Side-chain swaps in a nanobody against SYDE2

A tryptophan on a loop, beside a set of beta strands, marks this site on human Rho GTPase-activating protein SYDE2. The binder is a 120-residue nanobody. Every structure and binding verdict here comes from computation rather than measurement.

Target sequence: IDAFRHYSFSDQPKCSQYISGLMSVHFYGAEDLKPPRIDSKDVFCAIQVDSVNKARTALLTCRTTFLDMDHTFNIEIENAQHLKLVVFSWEPTPRKNRVCCHGTVVLPTLFRVTKTHQLA

Starting nanobody: QVQLVESGGGMVQPGGSLRLSCAASGFTFSSYWMSWVRRAPGKGPEWVSSISSGGSETLYADSVKGRFTISRDNAKNTLYLQMNSLKPEDTALYYCAKEYTEGNEYEWEWGQGTQVTVSS

Modelled complex:
Amino acid sequence: IDAFRHYSFSDQPKCSQYISGLMSVHFYGAEDLKPPRIDSKDVFCAIQVDSVNKARTALLTCRTTFLDMDHTFNIEIENAQHLKLVVFSWEPTPRKNRVCCHGTVVLPTLFRVTKTHQLA
Amino acid sequence: QVQLVESGGGMVQPGGSLRLSCAASGFTFSSYWMSWVRRAPGKGPEWVSSISSGGSETLYADSVKGRFTISRDNAKNTLYLQMNSLKPEDTALYYCAKEYTEGNEYEWEWGQGTQVTVSS
Repeated sequence: IDAFRHYSFSDQPKCSQYISGLMSVHFYGAEDLKPPRIDSKDVFCAIQVDSVNKARTALLTCRTTFLDMDHTFNIEIENAQHLKLVVFSWEPTPRKNRVCCHGTVVLPTLFRVTKTHQLA
Repeated sequence: QVQLVESGGGMVQPGGSLRLSCAASGFTFSSYWMSWVRRAPGKGPEWVSSISSGGSETLYADSVKGRFTISRDNAKNTLYLQMNSLKPEDTALYYCAKEYTEGNEYEWEWGQGTQVTVSS
């Protein structure tokens, strides 16, 4: 269920070095979602750095296989290797949320580390 | 052991205001996002609002934006919901919820709830 329509990042040479700094991730949506159950579900998008949740969106009602949104995550990262965007369904049963889709971007394969990118 | 105790509910006429409180214990309150979730008679849970661990980011359901304000006092381990311009559709049992995240899972723990009734 890994589907992303668009997200914004620098066009960078592939690089295996970790990066640090203030990052803005612009999220335009996702495609090919596992649809929420037929009884309609709210969803939210979370951004994780190395499996740690950094931020999330408010809940949105989703009845389709795609999500169209315009959201910018502004996160501080330190020695990060993986950036992951996850769309969760909000489940009526407490204590558990279901993943509708996810995608992983391996930093720094998407970014060229420069001194200007390491500054907040 | 996590304990969440909601208070401040009651009966109020449409257009009125209430302030809900949630006293938290048994965990490091300042390390977790907190939420308000409500359950109207005969309906499933509905997310209302969330606040980041430090209090700098707040999120609201569209149905309550501009009328409700979430806040927290980390020194007092207390979460608040200021509810203004109340409507009959806001009638519900309101729960304080601690958000817990682990990898691809979002989970939360709930209190007992405090009843809010908005009627003429």

Residues are numbered sequentially along each chain, not by an antibody scheme. Each variant makes one swap in the reference, the best design so far, and is compared with it.

Which binds SYDE2 more strongly, the starting nanobody or a variant with Trp108Phe in its CDR3 loop?

Prediction: The variant appears stronger and becomes the reference. The starting design has no reliable placement on the target, whereas the new Phe108 rests against target Phe44, Trp90 and Asn97. The smaller ring may fit this largely aromatic patch more easily.

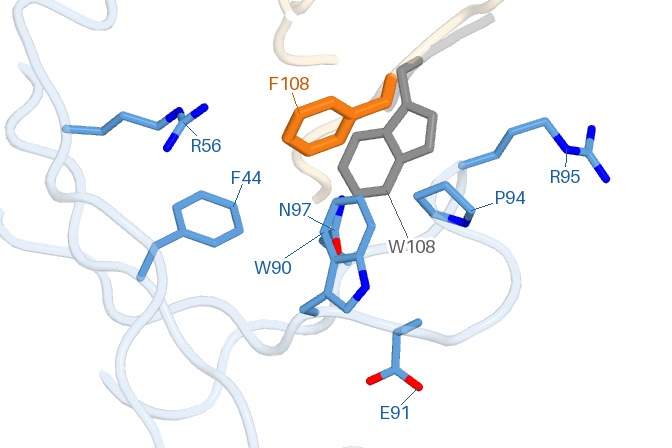
Trp108Phe, with the old side chain in gray, the new one in orange, and target residues including Phe44, Trp90 and Asn97 in blue. Dashes in these pictures mark polar contacts in a single prediction; some don't hold up in repeat predictions, and the text doesn't count them.

What does Tyr106His, also in CDR3, do to binding?

Prediction: It reduces binding, so tyrosine stays. Tyr106 touches target Phe44, Asn53, Arg56, Phe88 and Asn97, and shares a backbone hydrogen bond with that asparagine. With histidine, the nanobody's placement is uncertain. A smaller, more polar ring probably covers the target's phenylalanines less well.

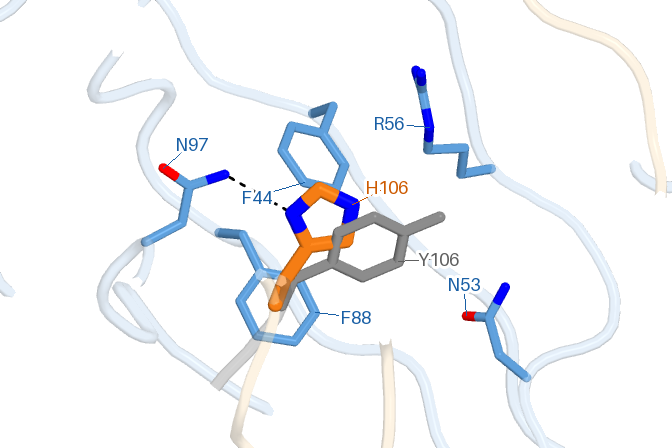
Tyr106His with target Phe44, Asn53, Arg56, Phe88 and Asn97.

True or false: Glu99Ser in CDR3 favors binding relative to the reference?

Prediction: False; it strongly disfavors binding and is dropped. Glu99 forms a salt bridge with target Arg56, while the serine variant cannot be placed with confidence. A short, neutral side chain cannot supply that charge pairing, which likely explains the loss.

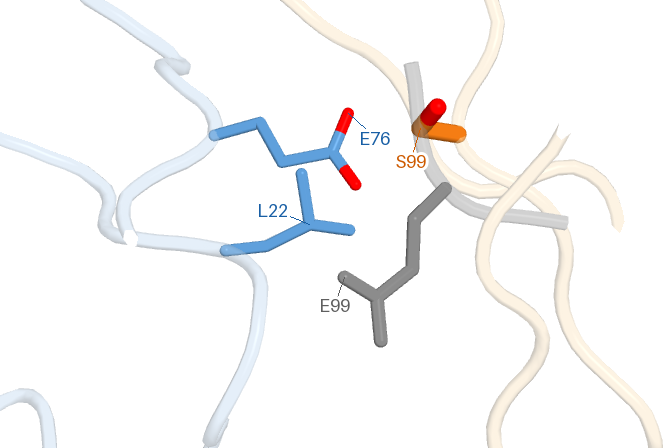
Glu99Ser, with the old binder laid onto the new pose and target Leu22 and Glu76 drawn.

Does binding go down after Glu107Ser in CDR3?

Prediction: No, it stays about level, and the reference is unchanged. Glu107 lies against target Arg95, whereas serine meets target Val99. Binder Tyr106 loses its backbone bond to target Asn97, while binder Val2 and Asn104 gain hydrogen bonds to target Lys96 and Lys84, respectively. These changes may roughly cancel.

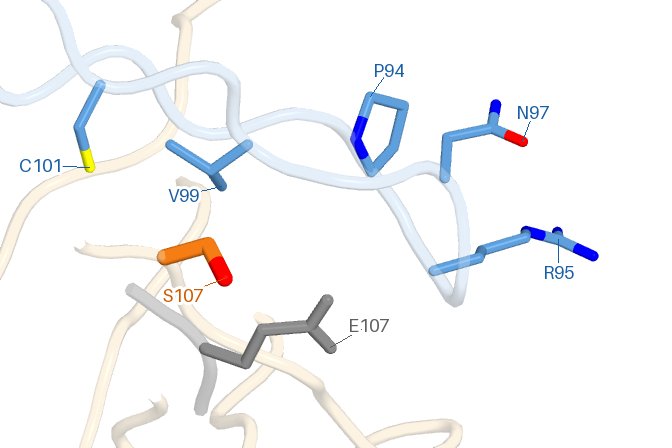
Glu107Ser with target Arg95, Asn97 and Val99.

In the model, does Glu99Asp in CDR3 tighten or loosen the complex?

Prediction: It loosens the complex greatly, so glutamate stays. Aspartate keeps the negative charge, yet the pose with a salt bridge to target Arg56 gives way to an unreliable one. Being one carbon shorter, it may lack the necessary reach.

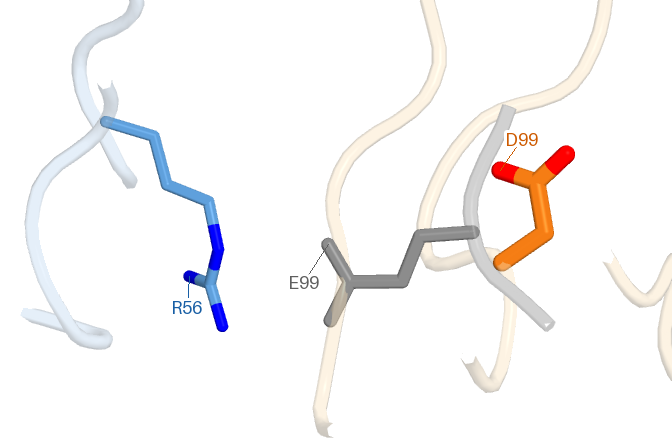
Glu99Asp with target Arg56.

How does Glu107Phe in CDR3 rank against the reference?

Prediction: The variant appears far stronger and becomes the reference. The nanobody shifts, and position 107 leaves target Arg95 to lie against target Arg98 and Cys100. Binder Tyr100 gains a hydrogen bond to target Arg98, and binder Asn104 bonds to the backbone of target Gly103, although binder Tyr106 loses touch with target Arg56. The ring plausibly suits the cysteine and the arginine's hydrocarbon stem, and the new pose may supply part of the gain.

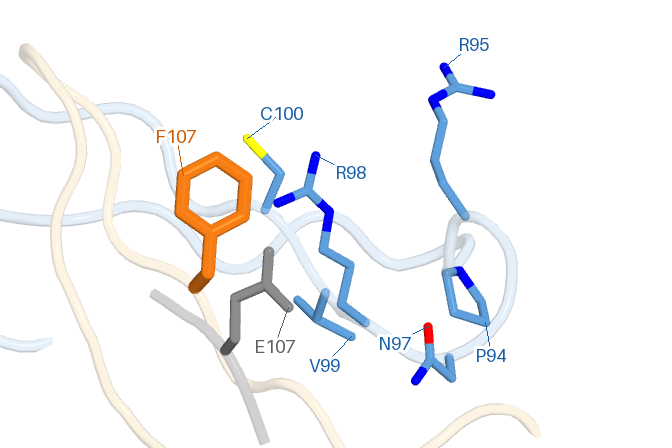
Glu107Phe with target Arg95, Arg98 and Cys100.

What is the binding outcome of Glu105Leu in CDR3?

Prediction: A large reduction, so the swap is dropped. Glu105 touches target Cys100, and leucine adds target His102. Elsewhere, hydrogen bonds from binder Tyr100 to target Arg98 and from binder Asn104 to target Gly103 disappear, while backbone bonds to target Arg98 and His102 form. This rearrangement may be costly, but the contacts do not clearly explain so large a fall.

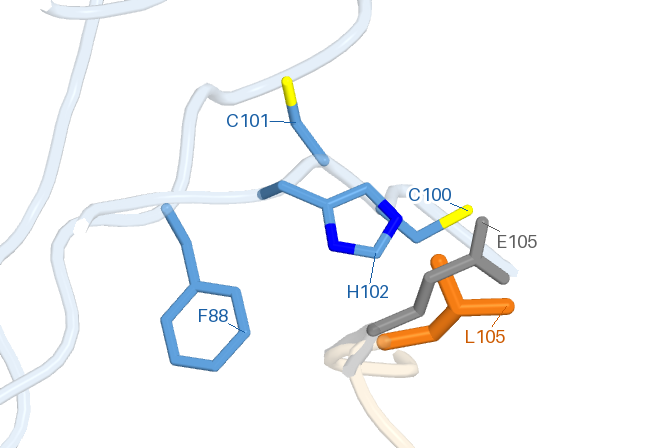
Glu105Leu with target Phe88, Cys100, Cys101 and His102.

True or false: Phe108Tyr in CDR3 favors binding?

Prediction: False; binding is much weaker, and phenylalanine stays. Phe108 nestles among target Phe44, Trp90 and Cys101, with its backbone bonded to target Val99. The tyrosine variant has no dependable pose. Its added hydroxyl may crowd this nonpolar patch or be buried without a partner.

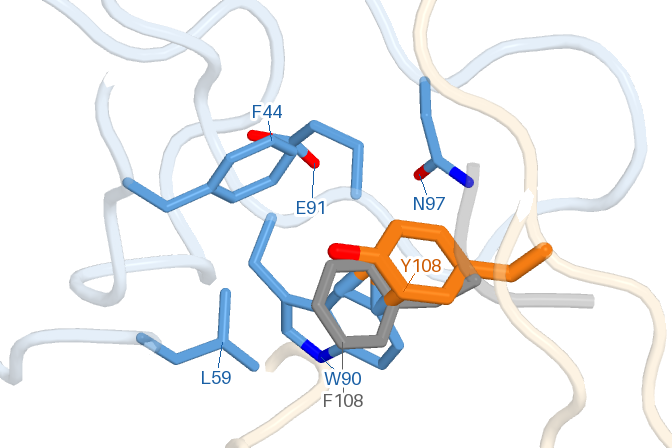
Phe108Tyr, with the old binder laid onto the new pose and target Phe44, Trp90 and Asn97 drawn.

Does binding fall with Glu105Phe in CDR3?

Prediction: Yes, it falls, and the reference stands. The ring keeps glutamate's contact with target Cys100 and reaches target His102, while binder Glu109 gains a salt bridge to target Arg98. However, binder Trp33 parts from target Ala55, and binder Asn104 loses some of its hold on target Gly103. Accommodating the ring may unsettle its neighbors.

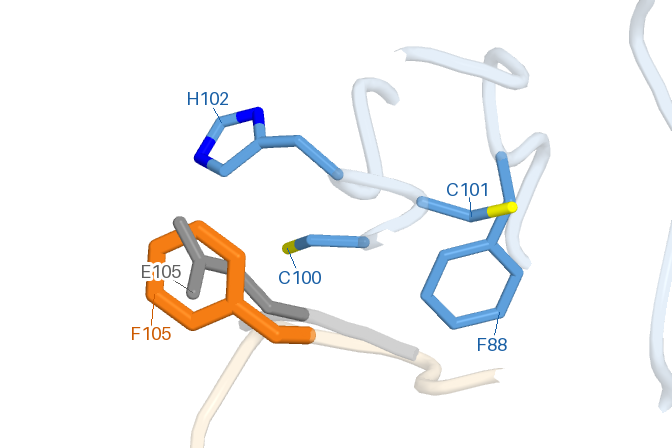
Glu105Phe with target Phe88, Cys100, Cys101 and His102.

Is the modelled complex tighter or looser with Phe107Asp in CDR3?

Prediction: Much looser, so phenylalanine stays. The pose shifts, and aspartate touches target Lys96 instead of Arg98 and Cys100. Binder Tyr100 loses its hydrogen bond to target Arg98, and binder Asn104 its backbone pairing with target Gly103. Despite the positive charges nearby, this position seems to benefit more from a broad nonpolar surface than from an acid.

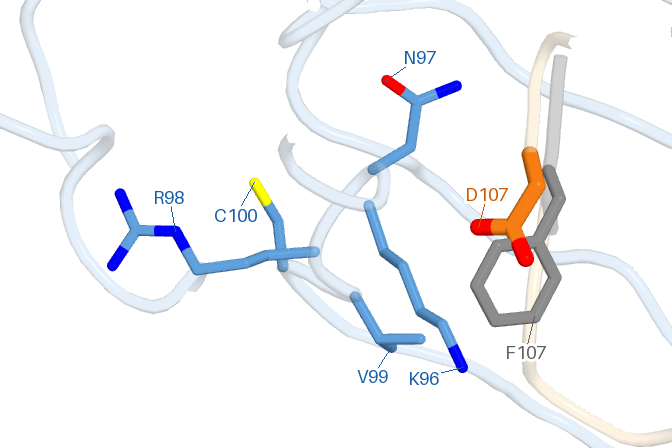
Phe107Asp with target Lys96, Arg98 and Cys100.

Which binds more strongly, the reference or a variant with Glu105Ile in CDR3?

Prediction: The variant appears slightly stronger and becomes the reference. Isoleucine retains the contact with target Cys100 and adds target His102, with no changes elsewhere. Leucine and phenylalanine reach the same residues, so those contacts alone cannot explain the gain. Isoleucine branches close to the backbone and favors an extended strand, which may help preserve the neighboring bonds.

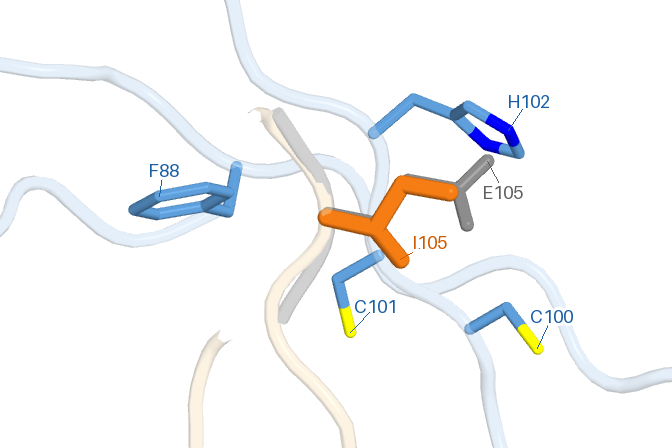
Glu105Ile with target Phe88, Cys100, Cys101 and His102.

What happens to binding with Leu59Tyr in the nanobody's CDR2?

Prediction: It weakens, so leucine stays. Binder Leu59 leans on target Arg56, whereas tyrosine meets target Ala58. Binder Trp47 loses its own contact with that alanine, and binder Trp33 loses target Ala55. The larger ring may displace these tryptophans, outweighing gains such as a hydrogen bond from binder Thr101 to target Asn53.

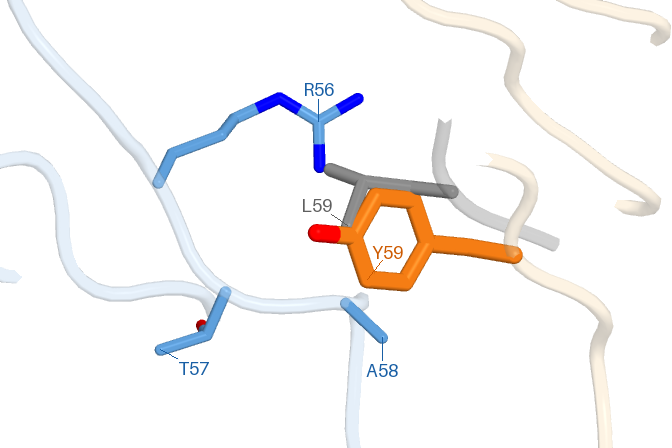
Leu59Tyr with target Arg56, Thr57 and Ala58.

True or false: Phe108Leu in CDR3 improves binding over the reference?

Prediction: False; it strongly disfavors binding and is dropped. Leucine keeps the backbone bond to target Val99 and the contact with target Trp90, but no longer reaches target Phe44 or Cys101. Being nonpolar is apparently insufficient here, and a flat phenyl ring seems to fill the space better.

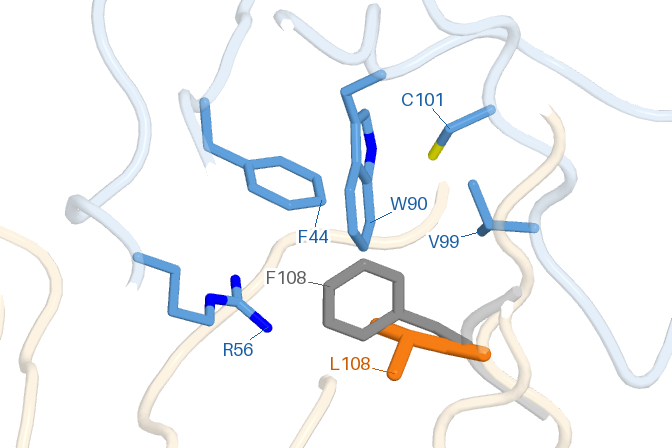
Phe108Leu with target Phe44, Trp90, Val99 and Cys101.

Does binding go down after Asn104Ser in CDR3?

Prediction: No, it stays about level, and the reference keeps asparagine. Asn104 sits against target Gly103, bonding to it through both backbone and side chain. Serine only grazes target Phe88, Cys101 and Gly103, while binder Pro45 picks up target Pro94. The bonds to the glycine therefore seem dispensable, which cautions against blaming other variants' declines on their loss alone.

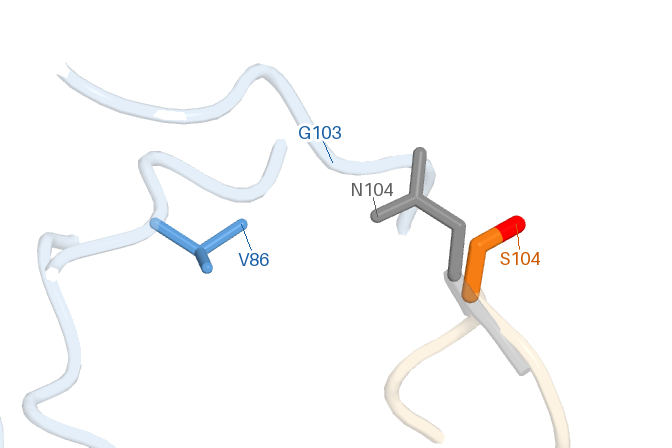
Asn104Ser with target Val86 and Gly103.

The best design overall carries Glu105Ile, Glu107Phe and Trp108Phe. It is predicted to bind far better than the start, with moderate confidence in the modelled interface.

Final nanobody: QVQLVESGGGMVQPGGSLRLSCAASGFTFSSYWMSWVRRAPGKGPEWVSSISSGGSETLYADSVKGRFTISRDNAKNTLYLQMNSLKPEDTALYYCAKEYTEGNIYFFEWGQGTQVTVSS

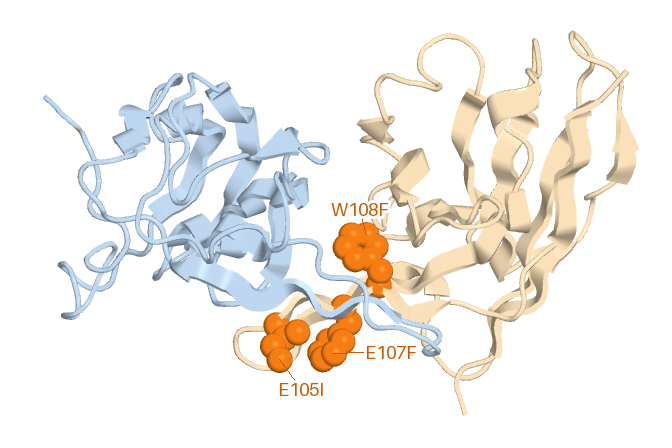
The whole final complex, with the target in pale blue, the binder in pale orange, and side chains that differ from the start as orange spheres.

The predictions favor a CDR3 that runs alongside a target strand, with the backbones of binder Tyr106, Phe108 and the adjoining framework residue Trp110 bonded to target Cys101, Val99 and Asn97, respectively. Binder Val37, Pro45 and Trp47 gather around target Trp90, while binder Trp33, Ser50, Leu59 and Glu99 engage target Arg56.

Among the binder side chains compared, the predictions favor glutamate at 99 for charge and reach, tyrosine at 106 and phenylalanine at 108 against the target's aromatics, and phenylalanine at 107 over target Arg98 and Cys100. Isoleucine offers a small advantage at 105, and 104 tolerates serine. They disfavor shortening 99, histidine at 106, acids or serine in place of the ring at 107, leucine or phenylalanine at 105, tyrosine at 59, and a larger, hydroxyl-bearing or nonaromatic replacement at 108.